The target is a GNAT family acetyltransferase from Coprococcus. The site spans its C-terminal tail, the helix just before it, and a neighbouring patch of strand, helix and loop.

Target sequence: MITSDDILSLNFYNYGNPFTGSYQGMRYRIIKQKEAKDEEGNILKEEGLLAVIWPEPFAYEKTQDALKTTQLFPFSEEGKAQVIEWLNASWEKGIYKNETI

The starting binder is an antibody Fv: VH: EVQLVQSGAEVKKPGASVKVSCKASGYLNIKDARHWVRQAPGQGLEWIGGIRPANGRIKYRQKFQGRVTMTADTSTSTVYMELSSLRSEDTAVYYCAREAAKYSRDTSIYGLDVWGQGTLVTVSS VL: DVQVTQSPSSLSASVGDRVTITCRSSQSLLLRTGDNALSWYLHKPGKAPQLLIYEASNRLSGVPDRFSGSGSGTDFTLTISSLQPEDFATYYCMQSYKTPYTFGQGTKVEIK

Structure prediction before any mutation:
């Protein structure tokens, strides 16, 4: 089970650092997404904790985008707790468990 | 909208091998799994094994380990099951079936929602 | 391995009857999310099996609402509230909690 001890503090992400971890067949990456706008001021990206999951065995940059699943959460302690819940729920019901297909 | 079409019936002698194909038509989620299930005459359904190409996962029921090989050709949305060293008790209808992955969540429905038409394999001397 | 056992092995019923089939697992099929890794199938000779219920209680789209599934953990039930002529078939439960996936022995529902 992934816990708060397995992922890092908001301060780590606030510096723009990604964190990559694994849990029993599931890879995950967490990074702060900064707000971005186009030349016309339209929001292209909202701020938050951007979480990505994909199946082993390859690193993020070696994995096809079609195999990645992404979710954005608030950049806050509540959002961090939501990331943890999402990672565990995705693993529990998901295609990643070694004891299933 | 998704259909699974299997290769035709086969008659084999004991000791031979058979390779059954299962092609998907329509849209498949890249993360879907395919399973093989058989039914011998007068018997219930028996899971043989399954393959999920997205994570390279292949599992077989122990009694078939060493005699069964499952492969996938993702470019044609086709999976294959090859069963070797055939015996008369391998006479059965062989089905392929899909286990759907929920598109946006990397989760399984925990069920085999689409089935092929079945392939009769008869093993007789 | 996880074993699932169905009861009864067969039954005779009339059109309009309420039919109940049970499936018991040798270990819990309950996921932490509250869902169960159990599914129910209908199978007629000469046809492919047909999924009725997935995750113990979810009816697949297109399955008539007279079919319902219930239960959690180790004990599960398929109910047909008013049996129709097309419902005479063999019914199977299957666990997909962990490999090898296993089917129950089947329950044959016959016309009385």
């Amino acid at each position: 089970m992934i816990t708060s001890d397995d992922i890092l503090s908001l301060n780590f992400y606030n510096y723009g650092n990604p964190f990559t971890g694994s849990y029993q067949g599931m890879r995950y990456r967490i990074i702060k997404q900064k707000e971005a706008k186009d030349e016309e001021g339209n929001i292209l990206k909202e701020e938050g904790l951007l979480a990505v999951i994909w199946p082993e065995p390859f690193a993020y940059e070696k994995t096809q985008d079609a195999l990645k699943t992404t979710q954005l959460f608030p950049f806050s302690e509540e959002g961090k707790a939501q990331v943890i819940e999402w990672l565990n729920a995705s693993w529990e019901k998901g295609i990643y468990k070694n004891e299933t297909i | 909208e998704v259909q699974l079409v299997q290769s035709g019936a086969e008659v084999k002698k004991p000791g031979a091998s058979v390779k059954v194909s299962c092609k998907a038509s329509g849209y498949l989620n890249i993360k879907d799994a395919r399973h093989w299930v058989r039914q011998a005459p007068g018997q219930g359904l028996e899971w043989i094994g399954g393959i999920r190409p997205a994570n390279g996962r292949i599992k077989y029921r122990q009694k078939f380990q060493g005699r069964v090989t499952m492969t996938a050709d993702t470019s044609t949305s086709t999976v294959y099951m090859e069963l070797s060293s055939l015996r008369s008790e391998d006479t059965a209808v062989y089905y392929c079936a899909r286990e759907a992955a929920k598109y946006s969540r990397d989760t399984s429905i925990y069920g085999l929602d689409v089935w092929g038409q079945g392939t009769l394999v008869t093993v007789s001397s | 391995d996880v074993q699932v056992t169905q009861s009864p092995s067969s039954l005779s019923a009339s059109v309009g009857d309420r039919v109940t089939i049970t499936c018991r697992s040798s270990q819990s099929l309950l996921l932490r999310t509250g869902d169960n890794a159990l599914s129910w199938y209908l199978h007629k000779p000469g046809k492919a099996p047909q999924l009725l219920i997935y995750e113990a209680s979810n009816r697949l789209s297109g399955v008539p609402d007279r079919f319902s599934g219930s239960g959690s953990g180790t004990d599960f039930t398929l109910t047909i509230s008013s049996l129709q002529p097309e419902d005479f078939a063999t019914y199977y439960c299957m666990q997909s909690y962990k490999t090898p996936y296993t089917f129950g022995q089947g329950t044959k529902v016959e016309i009385k």

Binder residues carry H: for heavy or L: for light, and target residues have no prefix. Numbering runs sequentially along each chain. Initially, CDR-H1 meets L67 and T69, CDR-H3 and CDR-L1 converge on E92 and K93, and CDR-H2 and CDR-L3 hold the tail, which ends at I101. All structures and effects on binding here are computed predictions, not measurements. Each design is compared with the template, the best so far.

The first design pairs L:R32L with L:Y101L. The arginine touches M1 and forms a salt bridge with E92, while the tyrosine rests against I101 and hydrogen-bonds to its backbone. The predicted verdict: destabilizing for binding. No reliable pose emerges, and the two edits' effects cannot be separated.

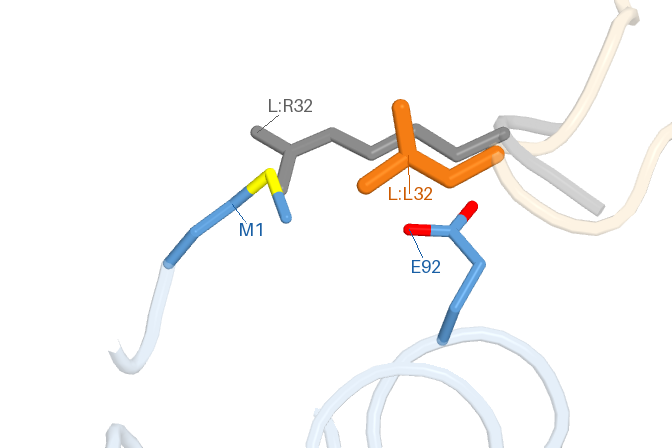
L:R32L beside M1 and E92, with the old side chain gray, the new one orange and target residues blue. Dashes in these pictures mark polar contacts in a single prediction; the description keeps to bonds found in a majority of the models.

Next, L:Y101S alone replaces that tyrosine against I101. With this edit, affinity will probably decrease. The complex cannot be modelled with confidence, but serine is presumably too short to supply the same packing and hydrogen bond.

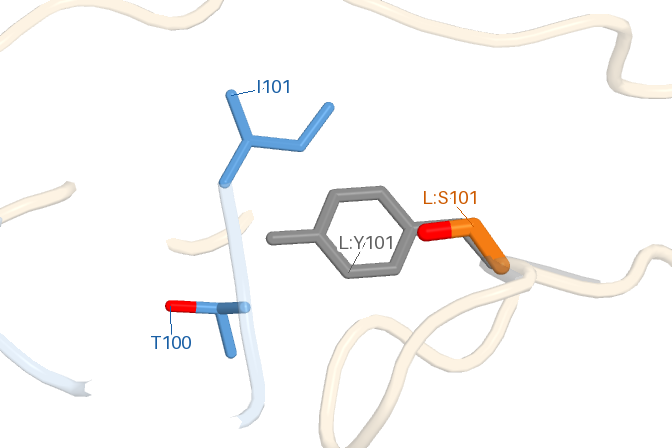
L:Y101S with target T100 and I101.

L:T99V changes a CDR-L3 threonine that bonds to the E99 backbone and touches T100 and I101. The variant is predicted to bind about as strongly as the template, which stays unchanged. Similarly shaped valine keeps the packing and the bond between backbones, and adds packing against E99, so the hydroxyl seems dispensable.

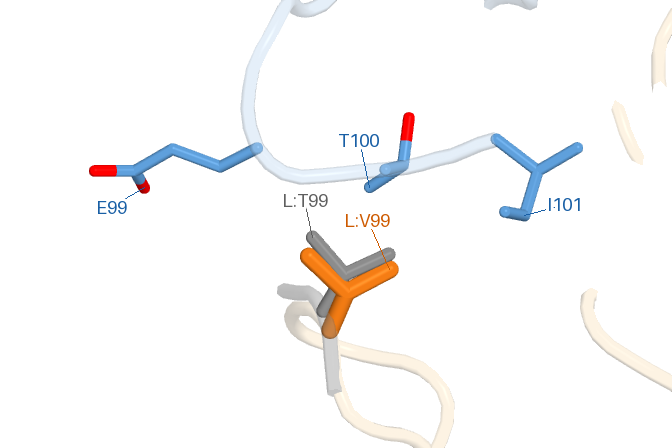
L:T99V alongside E99, T100 and I101.

H:S104G removes a CDR-H3 side chain that only grazes T69. The modelled interaction gains strength, and this design becomes the template. The glycine backbone hydrogen-bonds to W86, and neighbouring H:R105 settles against W86, A89 and S90. Glycine's flexibility may let the loop fit the helix more closely.

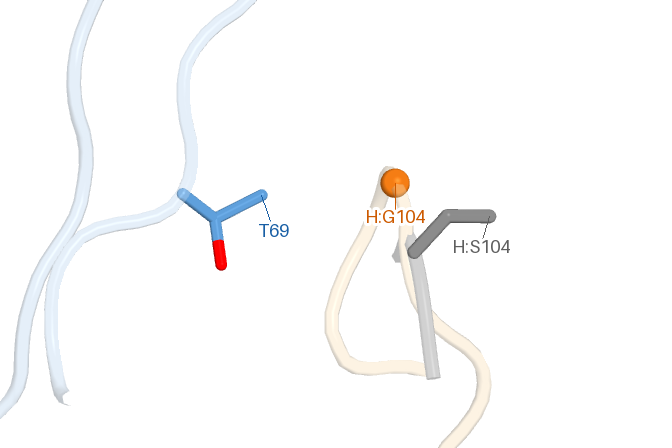
H:S104G near T69.

H:K31L replaces a CDR-H1 lysine that lies against L67 and I95 and hydrogen-bonds to T69 and the L67 backbone. Basically, this edit pushes predicted binding sharply downward. There is no trustworthy pose to inspect, but leucine's side chain cannot make those hydrogen bonds, which may account for the loss.

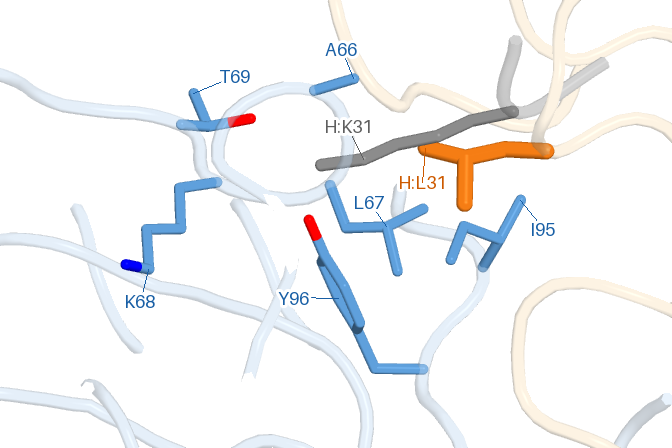
H:K31L among target residues including L67, T69 and I95.

H:T107P puts proline where a CDR-H3 threonine touches K93. The computed verdict is stabilizing for binding, and the edit is kept. Proline contacts A89 and K93, and its backbone bonds to K93, while H:R105 moves from W86 toward L72 and F73. The ring restricts the backbone, perhaps favoring a loop shape that suits the helix.

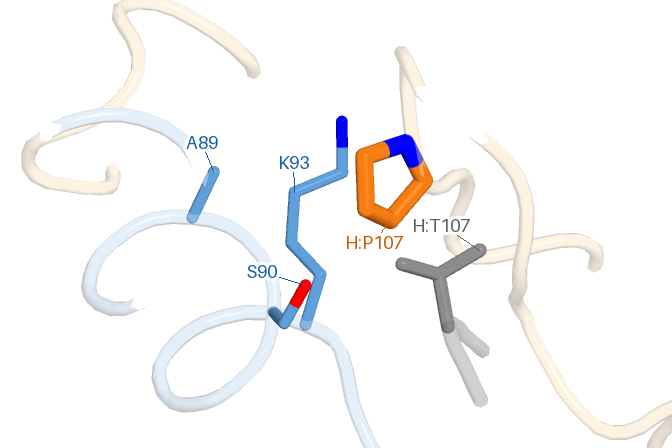
H:T107P with A89, S90 and K93, the old binder laid onto the new pose.

L:Y101S returns on this template, where the tyrosine still packs against and bonds to I101. With serine here, affinity is expected to fall steeply. It makes no lasting contact, and its neighbours suffer too: L:K98 loses its packing with E99, and L:T99 with I101. The tyrosine apparently helps seat CDR-L3 on the tail.

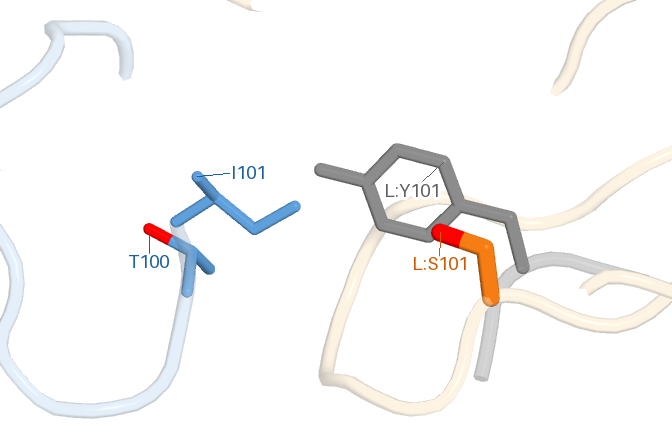
L:Y101S beside the tail residues T100 and I101.

H:H35E swaps a histidine that touches I101 for glutamate. This variant is predicted to bind far less strongly than the template. Its pose is uncertain, but a negative charge plausibly fits poorly beside a hydrophobic residue that also bears the modelled chain's terminal carboxylate.

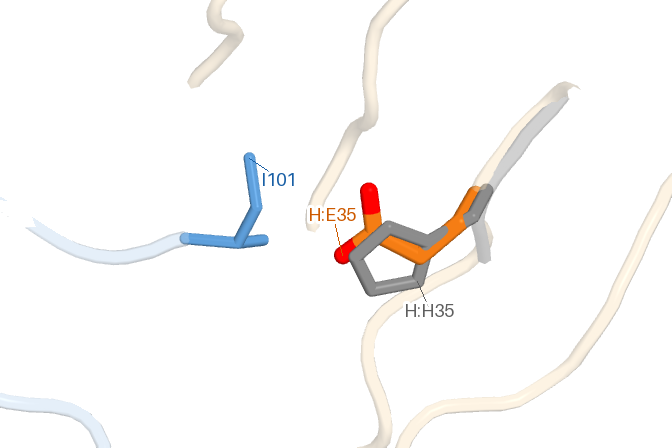
H:H35E near I101, with the variant laid onto the earlier design's pose.

L:A37R lengthens a CDR-L1 residue that has no consistent contact with the target. The computed interaction strengthens, and the edit joins the template. Arginine lies against K93 and hydrogen-bonds to its backbone, while H:D106 gains a salt bridge with K93. A long hydrogen-bond donor likely suits the exposed carbonyls at the end of a helix.

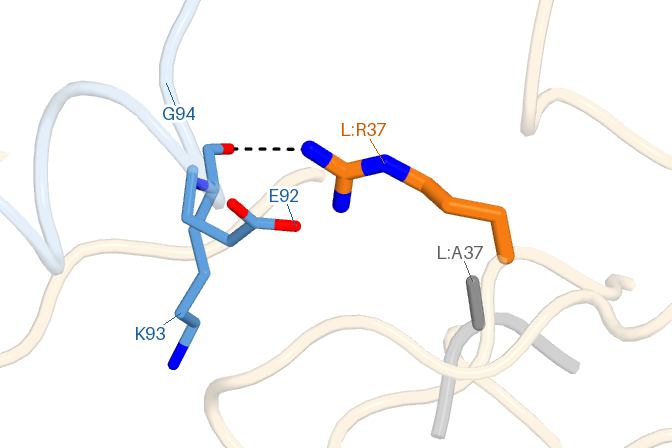
L:A37R with E92, K93 and G94.

L:D35S removes an aspartate that touches K93 and pairs with its charge. This drives predicted binding far downward. Serine hardly reaches K93, and the L:R32 backbone loses its bond to E92. The likely cost is giving up the salt bridge with nothing gained in this design to offset it.

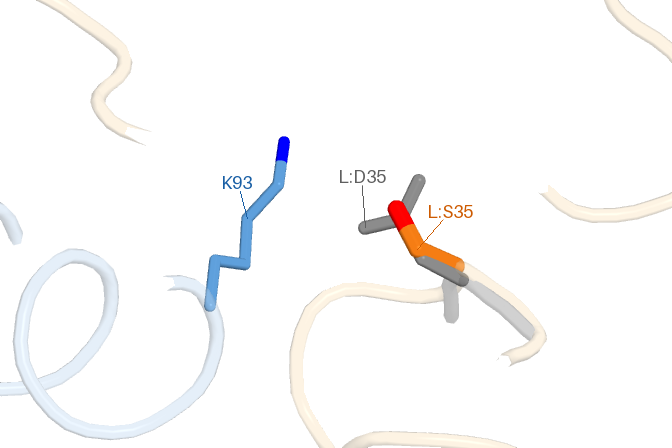
L:D35S next to K93.

The next design combines H:Y103W and L:L31D. The tyrosine only brushes T69 and I95, and the leucine rests on E92 and K93. The predicted verdict: strongly destabilizing for binding. Tryptophan reaches K93 and G94, and aspartate forms a salt bridge with K93 but sits near negatively charged E92. Meanwhile, H:D106 and H:P107 lose their bonds to K93. Charge repulsion or a disturbed CDR-H3 could be responsible, and neither edit can be singled out.

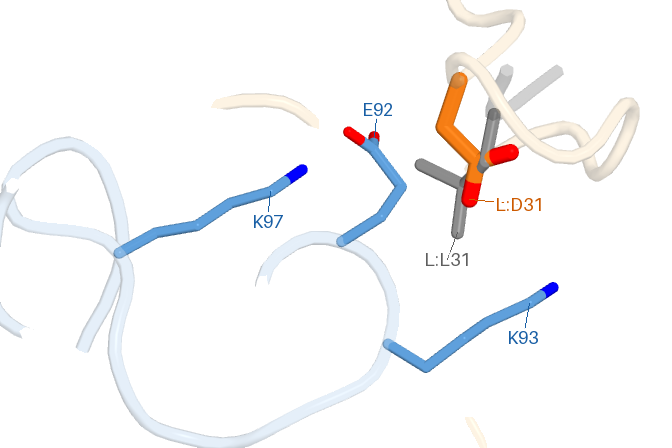
L:L31D with E92, K93 and K97.

H:N55L now comes together with L:D35S. The CDR-H2 asparagine touches P55, and the aspartate has its salt bridge with K93. With both edits, affinity is expected to increase, and both are carried forward. Leucine contacts P55 and I95, and this time serine hydrogen-bonds to K93. Since L:D35S alone fares much worse on the same template, the leucine makes the difference, probably by covering a hydrophobic patch. The contacts do not explain why the serine now behaves differently.

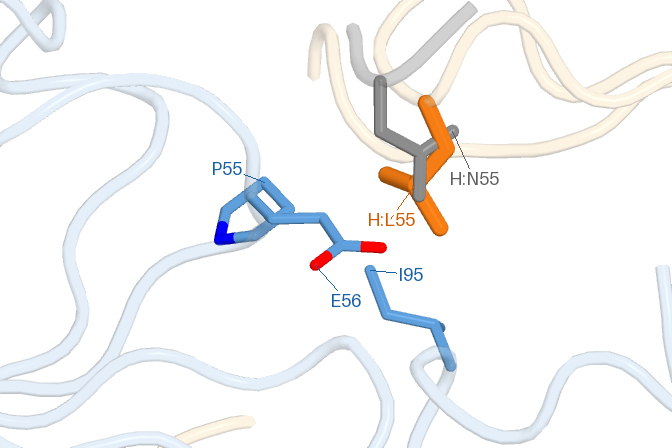
H:N55L beside P55, E56 and I95.

L:R37L replaces the arginine, which now bonds to the backbones of K93 and G94. The variant binds less strongly than the template in the prediction. Leucine finds no stable partner, and H:D106 loses its salt bridge with K93, although L:E55 gains one. Like alanine, leucine has no side-chain donor for those carbonyls, which probably explains arginine's advantage.

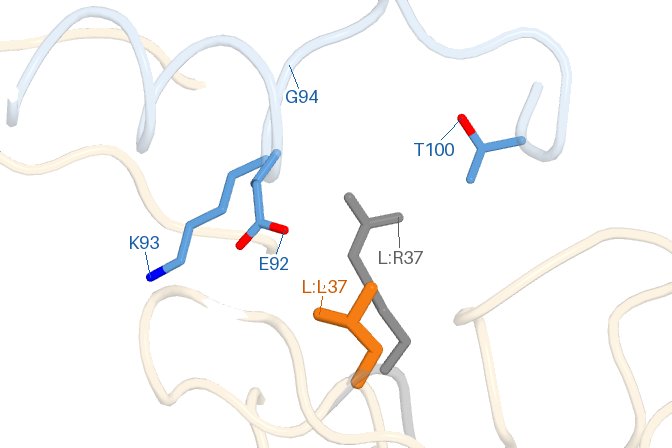
L:R37L with E92, K93, G94 and T100.

H:R105L changes an arginine lying against Q71 and F73. The modelled interaction loses much of its strength. Leucine sits on W86 and A89 instead, while H:I30 loses A66 and L67 and H:K31 loses its bond to T69. The new hydrophobic contact seems to come at the price of unseating CDR-H1.

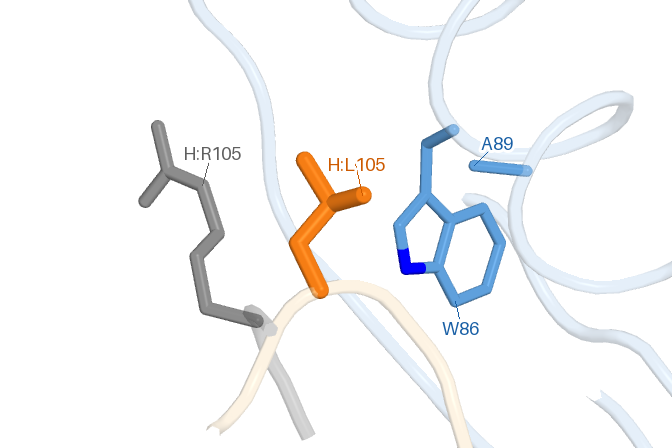
H:R105L with W86 and A89, the old binder laid onto the new pose.

H:L55A trims the leucine that covers P55 and I95. Basically, the edit sends predicted binding steeply downward. Alanine scarcely meets either residue, supporting the idea that this patch needs hydrophobic bulk.

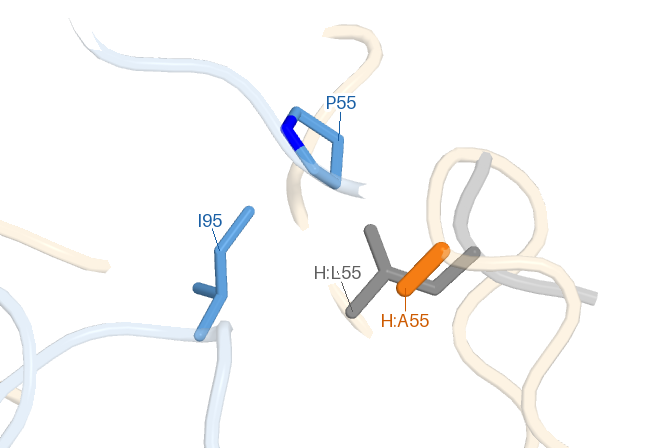
H:L55A near P55 and I95.

H:R52I replaces a CDR-H2 arginine that contacts I95 and I101 and bonds to the I101 backbone. The computed verdict is strongly destabilizing for binding. Isoleucine keeps the packing but loses the hydrogen bond. In addition, H:W47 lets go of I101, and H:R57 loses its bonds to Y96 and K97. Arginine's polar tip appears to help organize the hold on the tail.

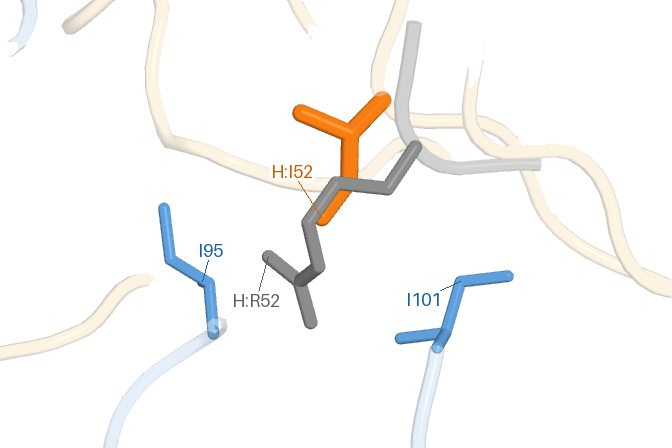
H:R52I with I95 and I101.

The best design overall carries H:N55L, H:S104G, H:T107P, L:D35S and L:A37R. Its predicted binding is far better than that of the start, and its interface is modelled with confidence.

Its sequence: VH: EVQLVQSGAEVKKPGASVKVSCKASGYLNIKDARHWVRQAPGQGLEWIGGIRPALGRIKYRQKFQGRVTMTADTSTSTVYMELSSLRSEDTAVYYCAREAAKYGRDPSIYGLDVWGQGTLVTVSS VL: DVQVTQSPSSLSASVGDRVTITCRSSQSLLLRTGSNRLSWYLHKPGKAPQLLIYEASNRLSGVPDRFSGSGSGTDFTLTISSLQPEDFATYYCMQSYKTPYTFGQGTKVEIK

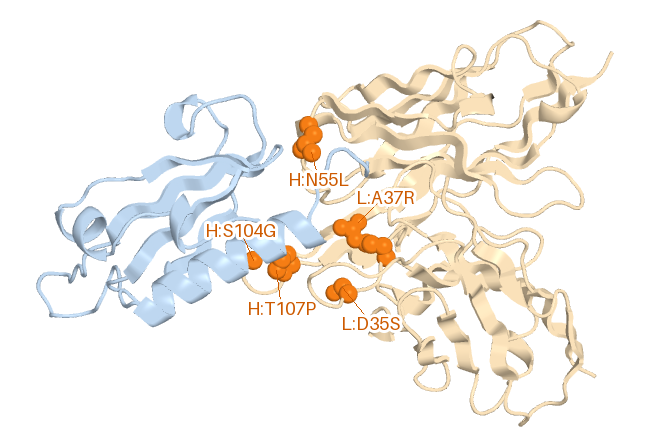
The final complex, with the target pale blue, the binder pale orange and side chains that differ from the start as orange spheres.

Against this target, the predictions favor a binder that combines packing with hydrogen bonds to exposed backbone. Along the tail, that means aromatic L:Y101 and histidine H:H35 around I101, the long donor H:R52, and bulky, hydrophobic H:L55 over P55 and I95. H:R57 and H:K59 also bond to the tail, though no edit tests them, while L:T99 tolerates valine. At the helix, the predictions favor flexible H:G104, rigid H:P107 and the long donor L:R37. On the neighbouring patch, they favor H:K31 at T69 and H:R105 over Q71 and F73.

They disfavor aliphatic replacements for H:K31, H:R52, H:R105 or L:R37, small side chains in place of H:L55 or L:Y101, and acidic residues beside I101 or, less certainly, E92. They also argue against removing the L:D35 salt bridge to K93 on its own, since serine there fares well only alongside H:L55.